# Side-chain substitutions in a minibinder against serine acetyltransferase

Target, serine acetyltransferase from Bacteroidota (possibly one domain of it): MFLLDESIRADLFRYAGAVSYKLFFKFLFVPGFRFTFFLRKCNKHGKKSFKGVLYRLLYRRYLFKYGIQIYPSTQIGHGFYMAHFGNIVVNPQAKIGSNCNVAQGVTIGQSNRGAKKGSPTIGNCVWIGPNSVVVGNIVIGDNVLIGGGAMVNIDIPSNSIVIGNPCTVIPKMGAIDGYITNKYFAKD

Starting binder, 91 residues: MKKKFKSEEERKEFVKKKIEVGIELISLIYKFDKLSDSDSDSDSDSDSEKLSKKMYKTLKKADKFDGEFEDDEELEKAEKKLLKEMKKLSQ

Predicted structure:
């Protein structure tokens, strides 16, 4: 589909609940979708190609305009959602699964020493609340709600709610119910 | 993928058209910014629909002129021209 490869369609579905060119241009007015669109186009097109140059310049504009520091090299699954912008920082070595939400003020960072040296691996359907910090070589499972302001520096099992600093892990089936909507599942 | 040209003049004209399409797209993107940055509840649906149609057509044109630049000098010149336009539209 012209312009709308699977990643773009998946992202759009998270915002709109459907996919069409009309919805694409409507949600291109939404900062989170706009930034992610240009981020993914930077990944798609070579640095020396015309489209690569064009998309990289536009990506850099919105990186600075929206205060979203996520680099094209970062592994981010389909259906990425940012409802608000500002002070979002993601270490390029981090891995983020499909159908994840990242709120304003979130830091997904590396730890430079100790047993957890490195960057986080985050599963599918993880809701990362405002001003939370996810740091170090940790594994966060699927279906995890990270409450606003949480400090996450330990492994988190699937189906958990995480709150506080230092964080408390609360097992919870349905942890992201009502928080992550319009989940995208690839056909076939 | 490199496109083959009959002459250096033809190649330079193709590069010129790439940059023109890039400038056109940048201008349209900045118009989207202006509409989205406005908190006015004006007749934005009609204006945004017209802008969306122009954007779609311009993106199709960009697809026609896509390809790698000849070398790093050509790439840098194109990048500088596009960046100059972005700076102009910012103020």

The target site is mostly helical. One hydrophobic patch includes Phe2, Tyr21, Phe25 and Phe29, and another includes Phe38, Phe50, Val53, Leu54, Leu57 and Leu58. Positive charge comes from Arg34, Lys48, Lys51, Arg56, Arg61 and Lys65. The binder meets this surface with three helices and the loop between helices 2 and 3.

All structures and binding outcomes here are computed predictions, and none has been measured. Each variant is made from, and compared with, the best design so far.

## 1. p.Met55Arg

The interface after p.Met55Arg is predicted to be far less stable. Binder Met55, in helix 2, rests against target Phe25. The variant cannot be placed reliably on the target, perhaps because a charge is costly to bury where a nonpolar chain fits.

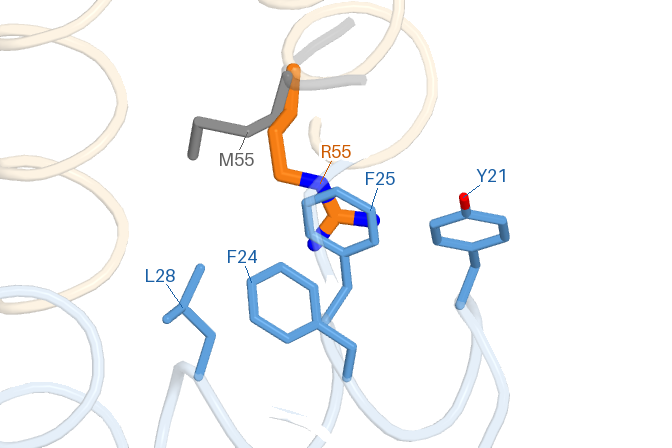
p.Met55Arg overlaid on the earlier pose near target Phe25 and Leu28, with the old side chain gray, the new one orange and target residues blue. The close-ups each come from a single predicted structure, whose polar contacts are dashed; only those that persist from model to model count as bonds in the text.

## 2. p.Asp63Leu

If p.Asp63Leu is made, binding is expected to be much poorer. Binder Asp63, in helix 2, touches target Phe2 and forms a salt bridge with target Lys51. Leucine is similar in size but cannot pair with a charge, which may explain why no convincing complex emerges.

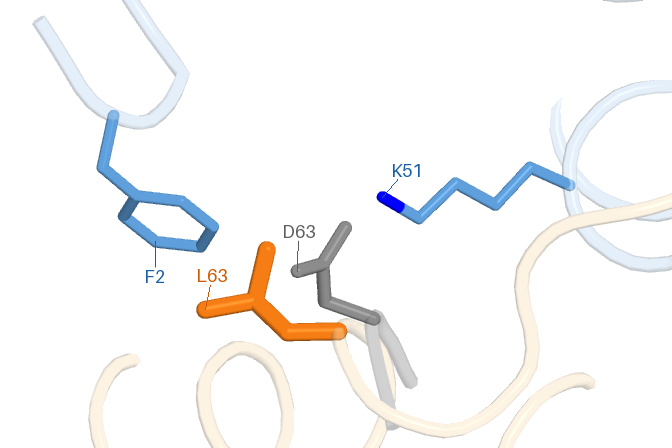
p.Asp63Leu overlaid on the earlier pose, beside target Phe2 and Lys51.

## 3. p.Leu75His

The substitution p.Leu75His is predicted to fall far short of the starting design. Binder Leu75, in helix 3, lies against target Lys48 and Val53. With histidine the binding arrangement is uncertain, and a flat, polar ring may be a poor partner for the valine.

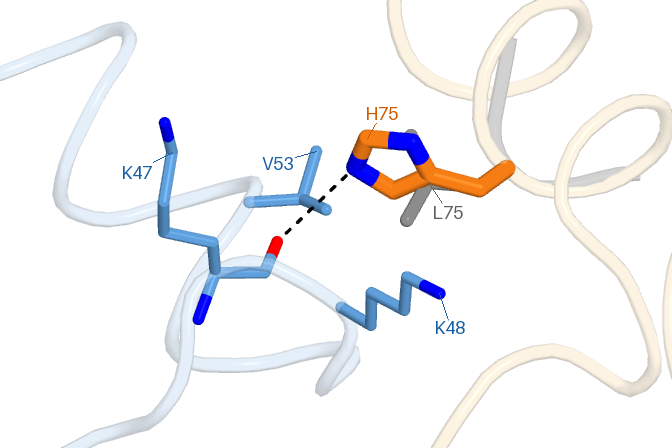
p.Leu75His beside target Lys47, Lys48 and Val53.

## 4. p.Leu35Met/p.Lys60Gln/p.Leu75Phe

After p.Leu35Met/p.Lys60Gln/p.Leu75Phe, the modelled interface is much less stable. The substitutions, one in each helix, keep their target partners: Phe29 for position 35, Phe2 for 60, and Lys48 and Val53 for 75. Binder Asp33 even gains a salt bridge to target Lys65, so the contacts do not explain the decline.

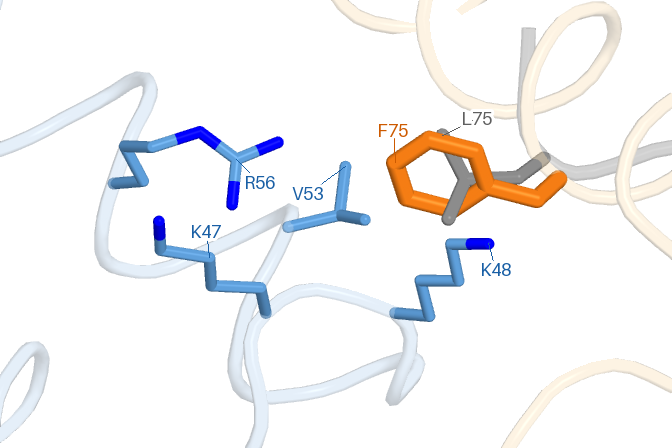
p.Leu75Phe among target Lys48, Val53 and Arg56.

## 5. p.Asp63Pro/p.Asp66Leu/p.Leu82Asp

With p.Asp63Pro/p.Asp66Leu/p.Leu82Asp, binding is expected to be far poorer. Binder Asp63 pairs with target Lys51, binder Asp66 in the loop hydrogen-bonds to that lysine's backbone, and binder Leu82 in helix 3 covers target Leu57. The variant has no dependable placement. A helix-disrupting proline, lost polar bonds and a charge beside leucine could each contribute.

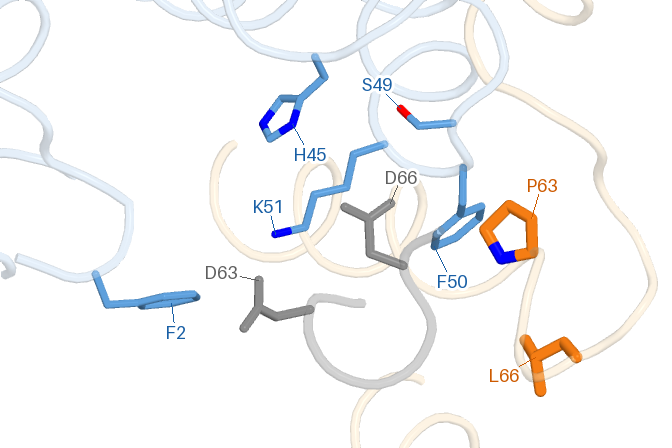
p.Asp63Pro/p.Asp66Leu overlaid on the earlier pose, near target Phe2, Phe50 and Lys51.

## 6. p.Leu25Phe/p.Ser36Met/p.Phe65Tyr

The set p.Leu25Phe/p.Ser36Met/p.Phe65Tyr is predicted to outperform the starting design and is carried forward. In helix 1, binder Phe25 keeps leucine's contact with target Leu54 and also reaches Phe38 and Leu58. Binder Met36 adds target Pro31 to serine's contact with Phe29. Binder Val21 and Ile29 newly meet target Phe50 and Phe38, respectively, while position 65 in helix 2 still only grazes target Phe50. Fuller hydrophobic coverage is a plausible cause, though no single substitution can take the credit.

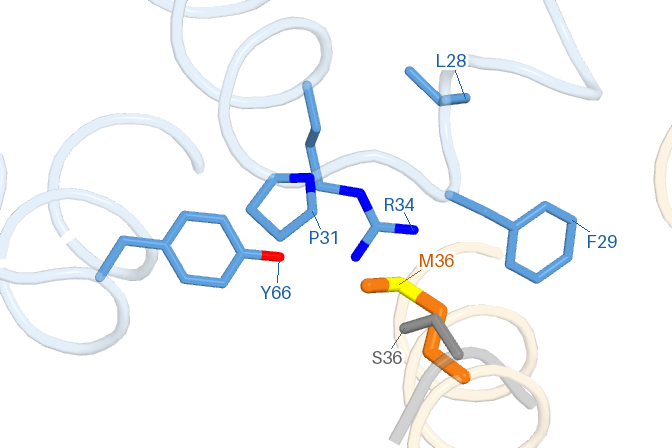
p.Ser36Met near target Phe29 and Pro31.

## 7. p.Leu75Phe

The interface after p.Leu75Phe alone is predicted to be less stable. The ring retains leucine's contacts with target Lys48 and Val53, but binder Phe69 loses its hold on that valine. Extra bulk in helix 3 may crowd out a useful neighbor.

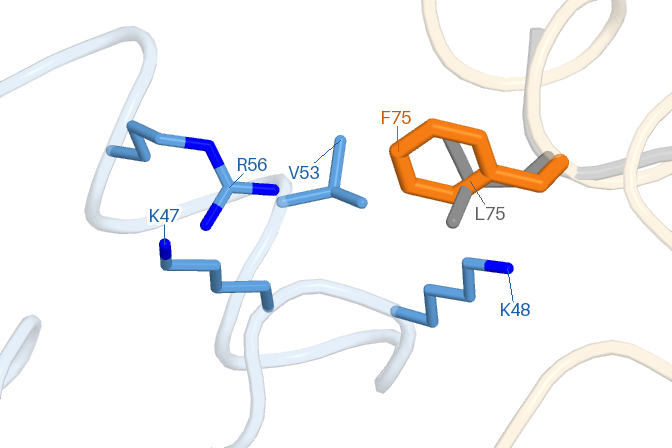
p.Leu75Phe beside target Lys47, Lys48, Val53 and Arg56.

## 8. p.Phe25Gly/p.Phe69Leu/p.Asp72Asn

If p.Phe25Gly/p.Phe69Leu/p.Asp72Asn is made, predicted binding is much poorer. Glycine gives up the packing against target Phe38, Leu54 and Leu58. In the loop, binder Phe69 makes a backbone hydrogen bond to target Lys48 and touches Ser49, Phe50 and Val53, whereas leucine finds no lasting partner. In helix 3, neutral Asn72 loses the salt bridge to target Lys48. These simultaneous losses cannot be weighed separately.

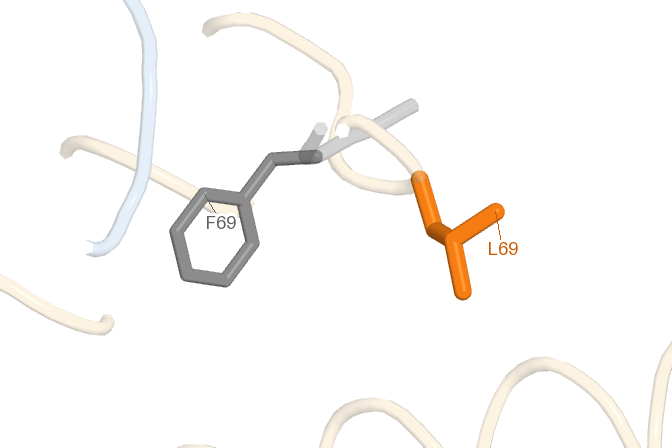
p.Phe69Leu with the old binder overlaid on the new pose and no target residue near enough to draw.

## 9. p.Tyr56Val

In the prediction, p.Tyr56Val trails the best design so far by a wide margin. Binder Tyr56, in helix 2, spans target Phe2, Tyr21 and Phe25. Valine reaches only the last of these, and binder Asp63 also parts from target Phe2. This aromatic cluster appears to need a broad side chain to bridge it.

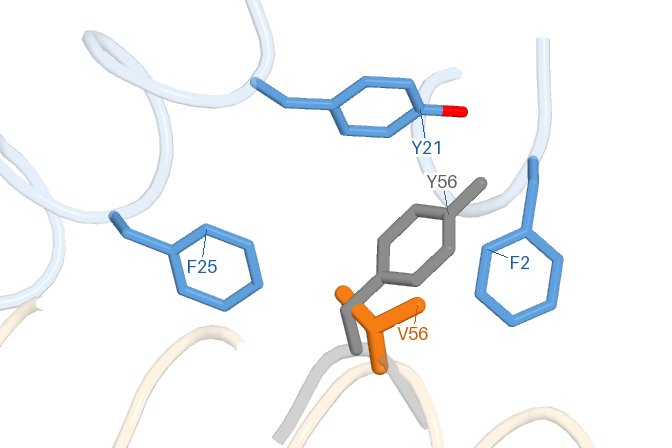
p.Tyr56Val facing target Phe2, Tyr21 and Phe25.

## 10. p.Leu35Glu/p.Met36Phe/p.Phe69Met

After p.Leu35Glu/p.Met36Phe/p.Phe69Met, the computed interface is far less stable. In helix 1, charged Glu35 abandons target Phe29, while the stiffer Phe36 only brushes that ring and loses target Pro31. Binder Met69 keeps none of phenylalanine's steady contacts, and the loop's hydrogen bonds to the target backbone disappear. Either region could account for the result.

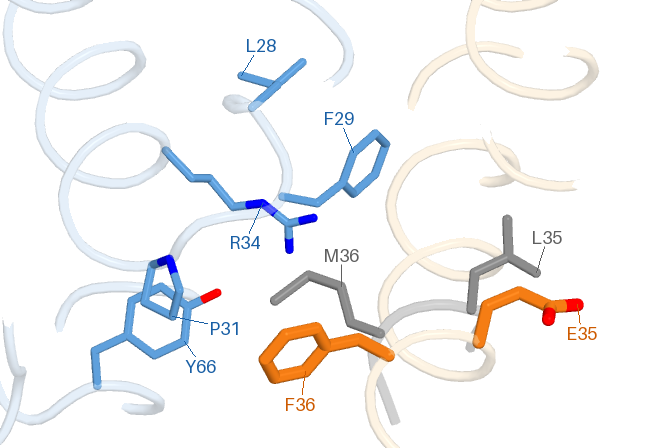
p.Leu35Glu/p.Met36Phe near target Leu28, Phe29 and Pro31.

## 11. p.Asp33Ser/p.Ala62Pro/p.Leu75Ile

With p.Asp33Ser/p.Ala62Pro/p.Leu75Ile, binding is expected to be much weaker. Binder Asp33, in helix 1, forms salt bridges with target Arg34, Arg61 and Lys65 and a hydrogen bond with Tyr62. Serine lacks its charge. Proline may distort helix 2, where binder Ala62 skims target Phe50 and Lys51, and isoleucine alters the shape facing target Val53. Without a trustworthy model of the complex, these remain possibilities.

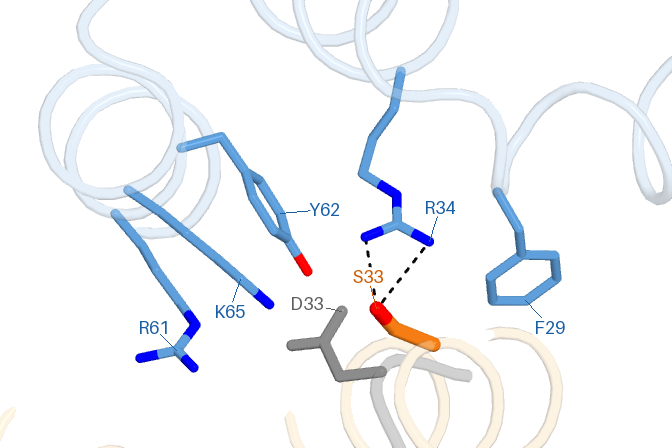
p.Asp33Ser among target Arg34, Arg61, Tyr62 and Lys65.

## 12. p.Leu82Gln

The substitution p.Leu82Gln is predicted to rank far below the best design so far. Leucine in helix 3 sits against target Leu57, while glutamine only grazes it and nearby nonpolar residues. Binder Asp66 also loses its bond to the target Lys51 backbone. An amide seems ill suited to these oily surroundings.

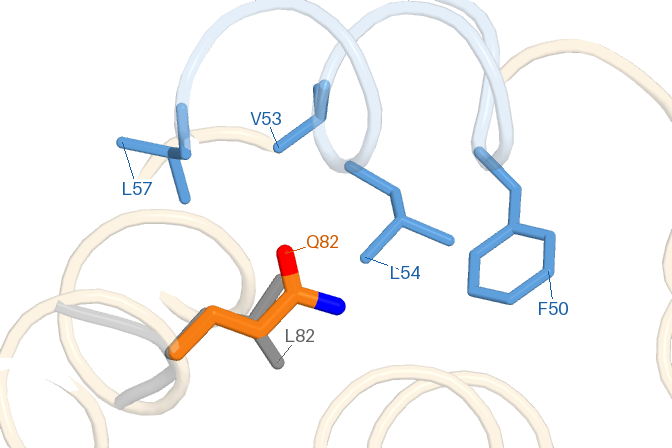
p.Leu82Gln near target Phe50, Val53, Leu54 and Leu57.

## 13. p.Leu82Ser

The interface after p.Leu82Ser is predicted to be much less stable. Serine scarcely reaches target Leu57, binder Glu79 loses contact with it, and the binder Asp66 hydrogen bond goes again. Long and short polar replacements both fare badly, suggesting that position 82 needs hydrophobic character.

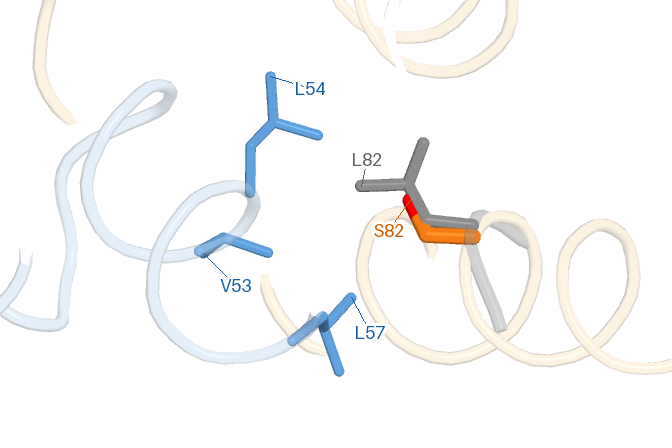
p.Leu82Ser near target Val53, Leu54 and Leu57.

## 14. p.Ile29Met

If p.Ile29Met is made, binding is expected to be better, and this variant becomes the best design so far. In helix 1, methionine keeps isoleucine's contacts with target Phe38, Leu58 and Tyr62 and adds Arg34. Binder Phe25 also gains target Tyr55. A longer, unbranched chain probably settles more easily among these residues.

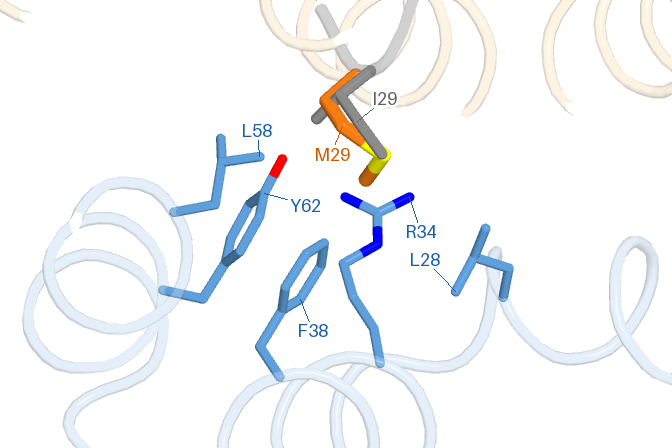
p.Ile29Met among target Arg34, Phe38, Leu58 and Tyr62.

## 15. p.Tyr65Leu/p.Phe69Met/p.Leu83Tyr

The set p.Tyr65Leu/p.Phe69Met/p.Leu83Tyr is predicted to underperform the best design so far. Binder Leu65 loses a marginal contact with target Phe50. Binder Met69 retains only that phenylalanine, giving up target Ser49, Val53 and the backbone bond to Lys48. Binder Tyr83, in helix 3, engages target Leu57 more fully than leucine does, but apparently cannot offset the losses around the loop.

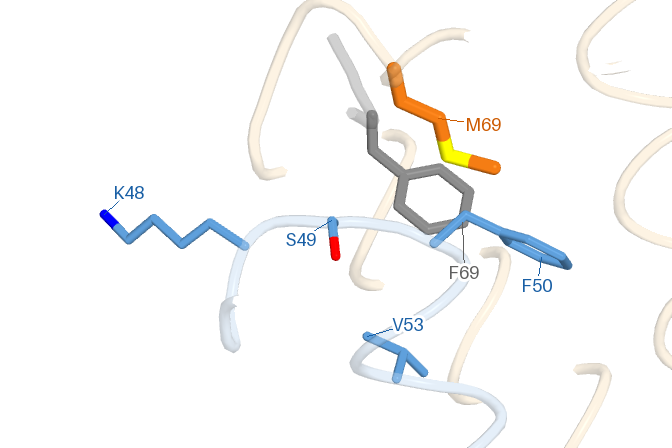
p.Phe69Met beside target Lys48, Ser49, Phe50 and Val53.

## 16. p.Phe25Ile/p.Leu35Phe/p.Lys60Met

After p.Phe25Ile/p.Leu35Phe/p.Lys60Met, the modelled interface is less stable. Binder positions 35 and 60 still meet target Phe29 and Phe2, respectively. Binder Ile25 holds only target Leu54, losing Phe38, Tyr55 and Leu58. Its shorter reach is the likeliest explanation, although it is not tested alone.

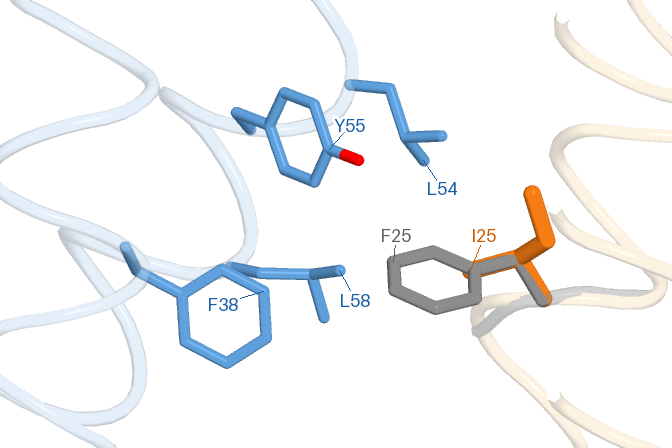
p.Phe25Ile facing target Phe38, Leu54, Tyr55 and Leu58.

## 17. p.Tyr30Glu/p.Glu68Gln/p.Met86Arg

With p.Tyr30Glu/p.Glu68Gln/p.Met86Arg, predicted binding is poorer. Binder Glu30, in helix 1, replaces tyrosine's packing and hydrogen bond to target Arg61 with a salt bridge. Binder Gln68 loosens the loop's contact with target Lys48. Binder Arg86, in helix 3, trades packing against target Leu57 for a bond to its backbone, and binder Glu79 loses target Arg56 and Leu57. The new polar bonds seem not to repay what is lost.

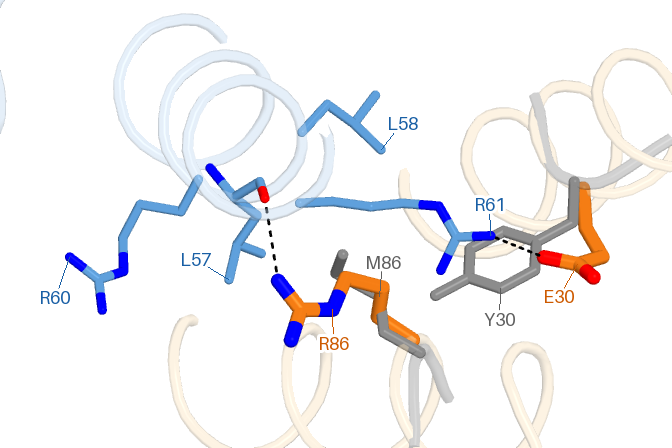
p.Tyr30Glu/p.Met86Arg near target Leu57, Leu58 and Arg61.

## 18. p.Asp33Met

The substitution p.Asp33Met is predicted to fall far behind the best design so far. Binder Asp33 bridges target Arg34 and Arg61 and hydrogen-bonds to Tyr62. Methionine cannot supply that chemistry, and the variant's position on the target is unresolved. Together with the serine variant, this suggests that the basic cluster needs a negative partner.

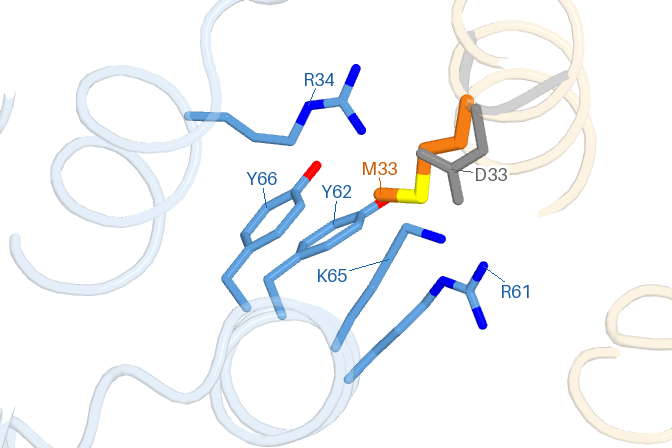
p.Asp33Met overlaid on the earlier pose, among target Arg34, Arg61, Tyr62 and Lys65.

## The resulting design and its lessons

The best design overall is variant 14, which carries p.Leu25Phe/p.Ile29Met/p.Ser36Met/p.Phe65Tyr. Its interface is modelled with confidence, and its predicted binding is far better than that of the starting design.

Final binder: MKKKFKSEEERKEFVKKKIEVGIEFISLMYKFDKLMDSDSDSDSDSDSEKLSKKMYKTLKKADKYDGEFEDDEELEKAEKKLLKEMKKLSQ

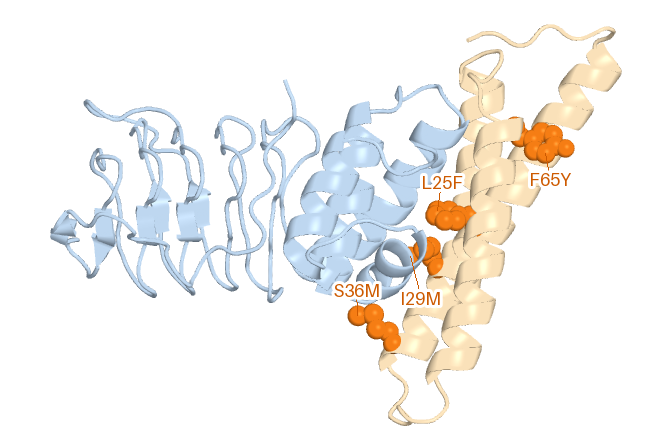
The final complex, with the target pale blue, the binder pale orange and side chains that differ from the start as orange spheres.

The predictions favor hydrophobic side chains with good reach on binder helix 1: methionine at 29 and, on evidence from combined substitutions, phenylalanine at 25 and methionine at 36. They also favor keeping binder Met55 and Tyr56 against the target's aromatic patch, and leucines at 75 and 82 against target Val53 and Leu57. Binder Phe69 appears to secure the loop, though it is never changed alone. Aspartate is preferred at 33, facing target Arg34 and Arg61, and at 63, facing target Lys51.

The same predictions disfavor removing those acids, shrinking the aromatic anchors, or putting polar or charged groups at binder positions 55 and 82. Added bulk seems useful where it reaches more target surface, and is best avoided at position 75, where a phenylalanine ring gains no new partner.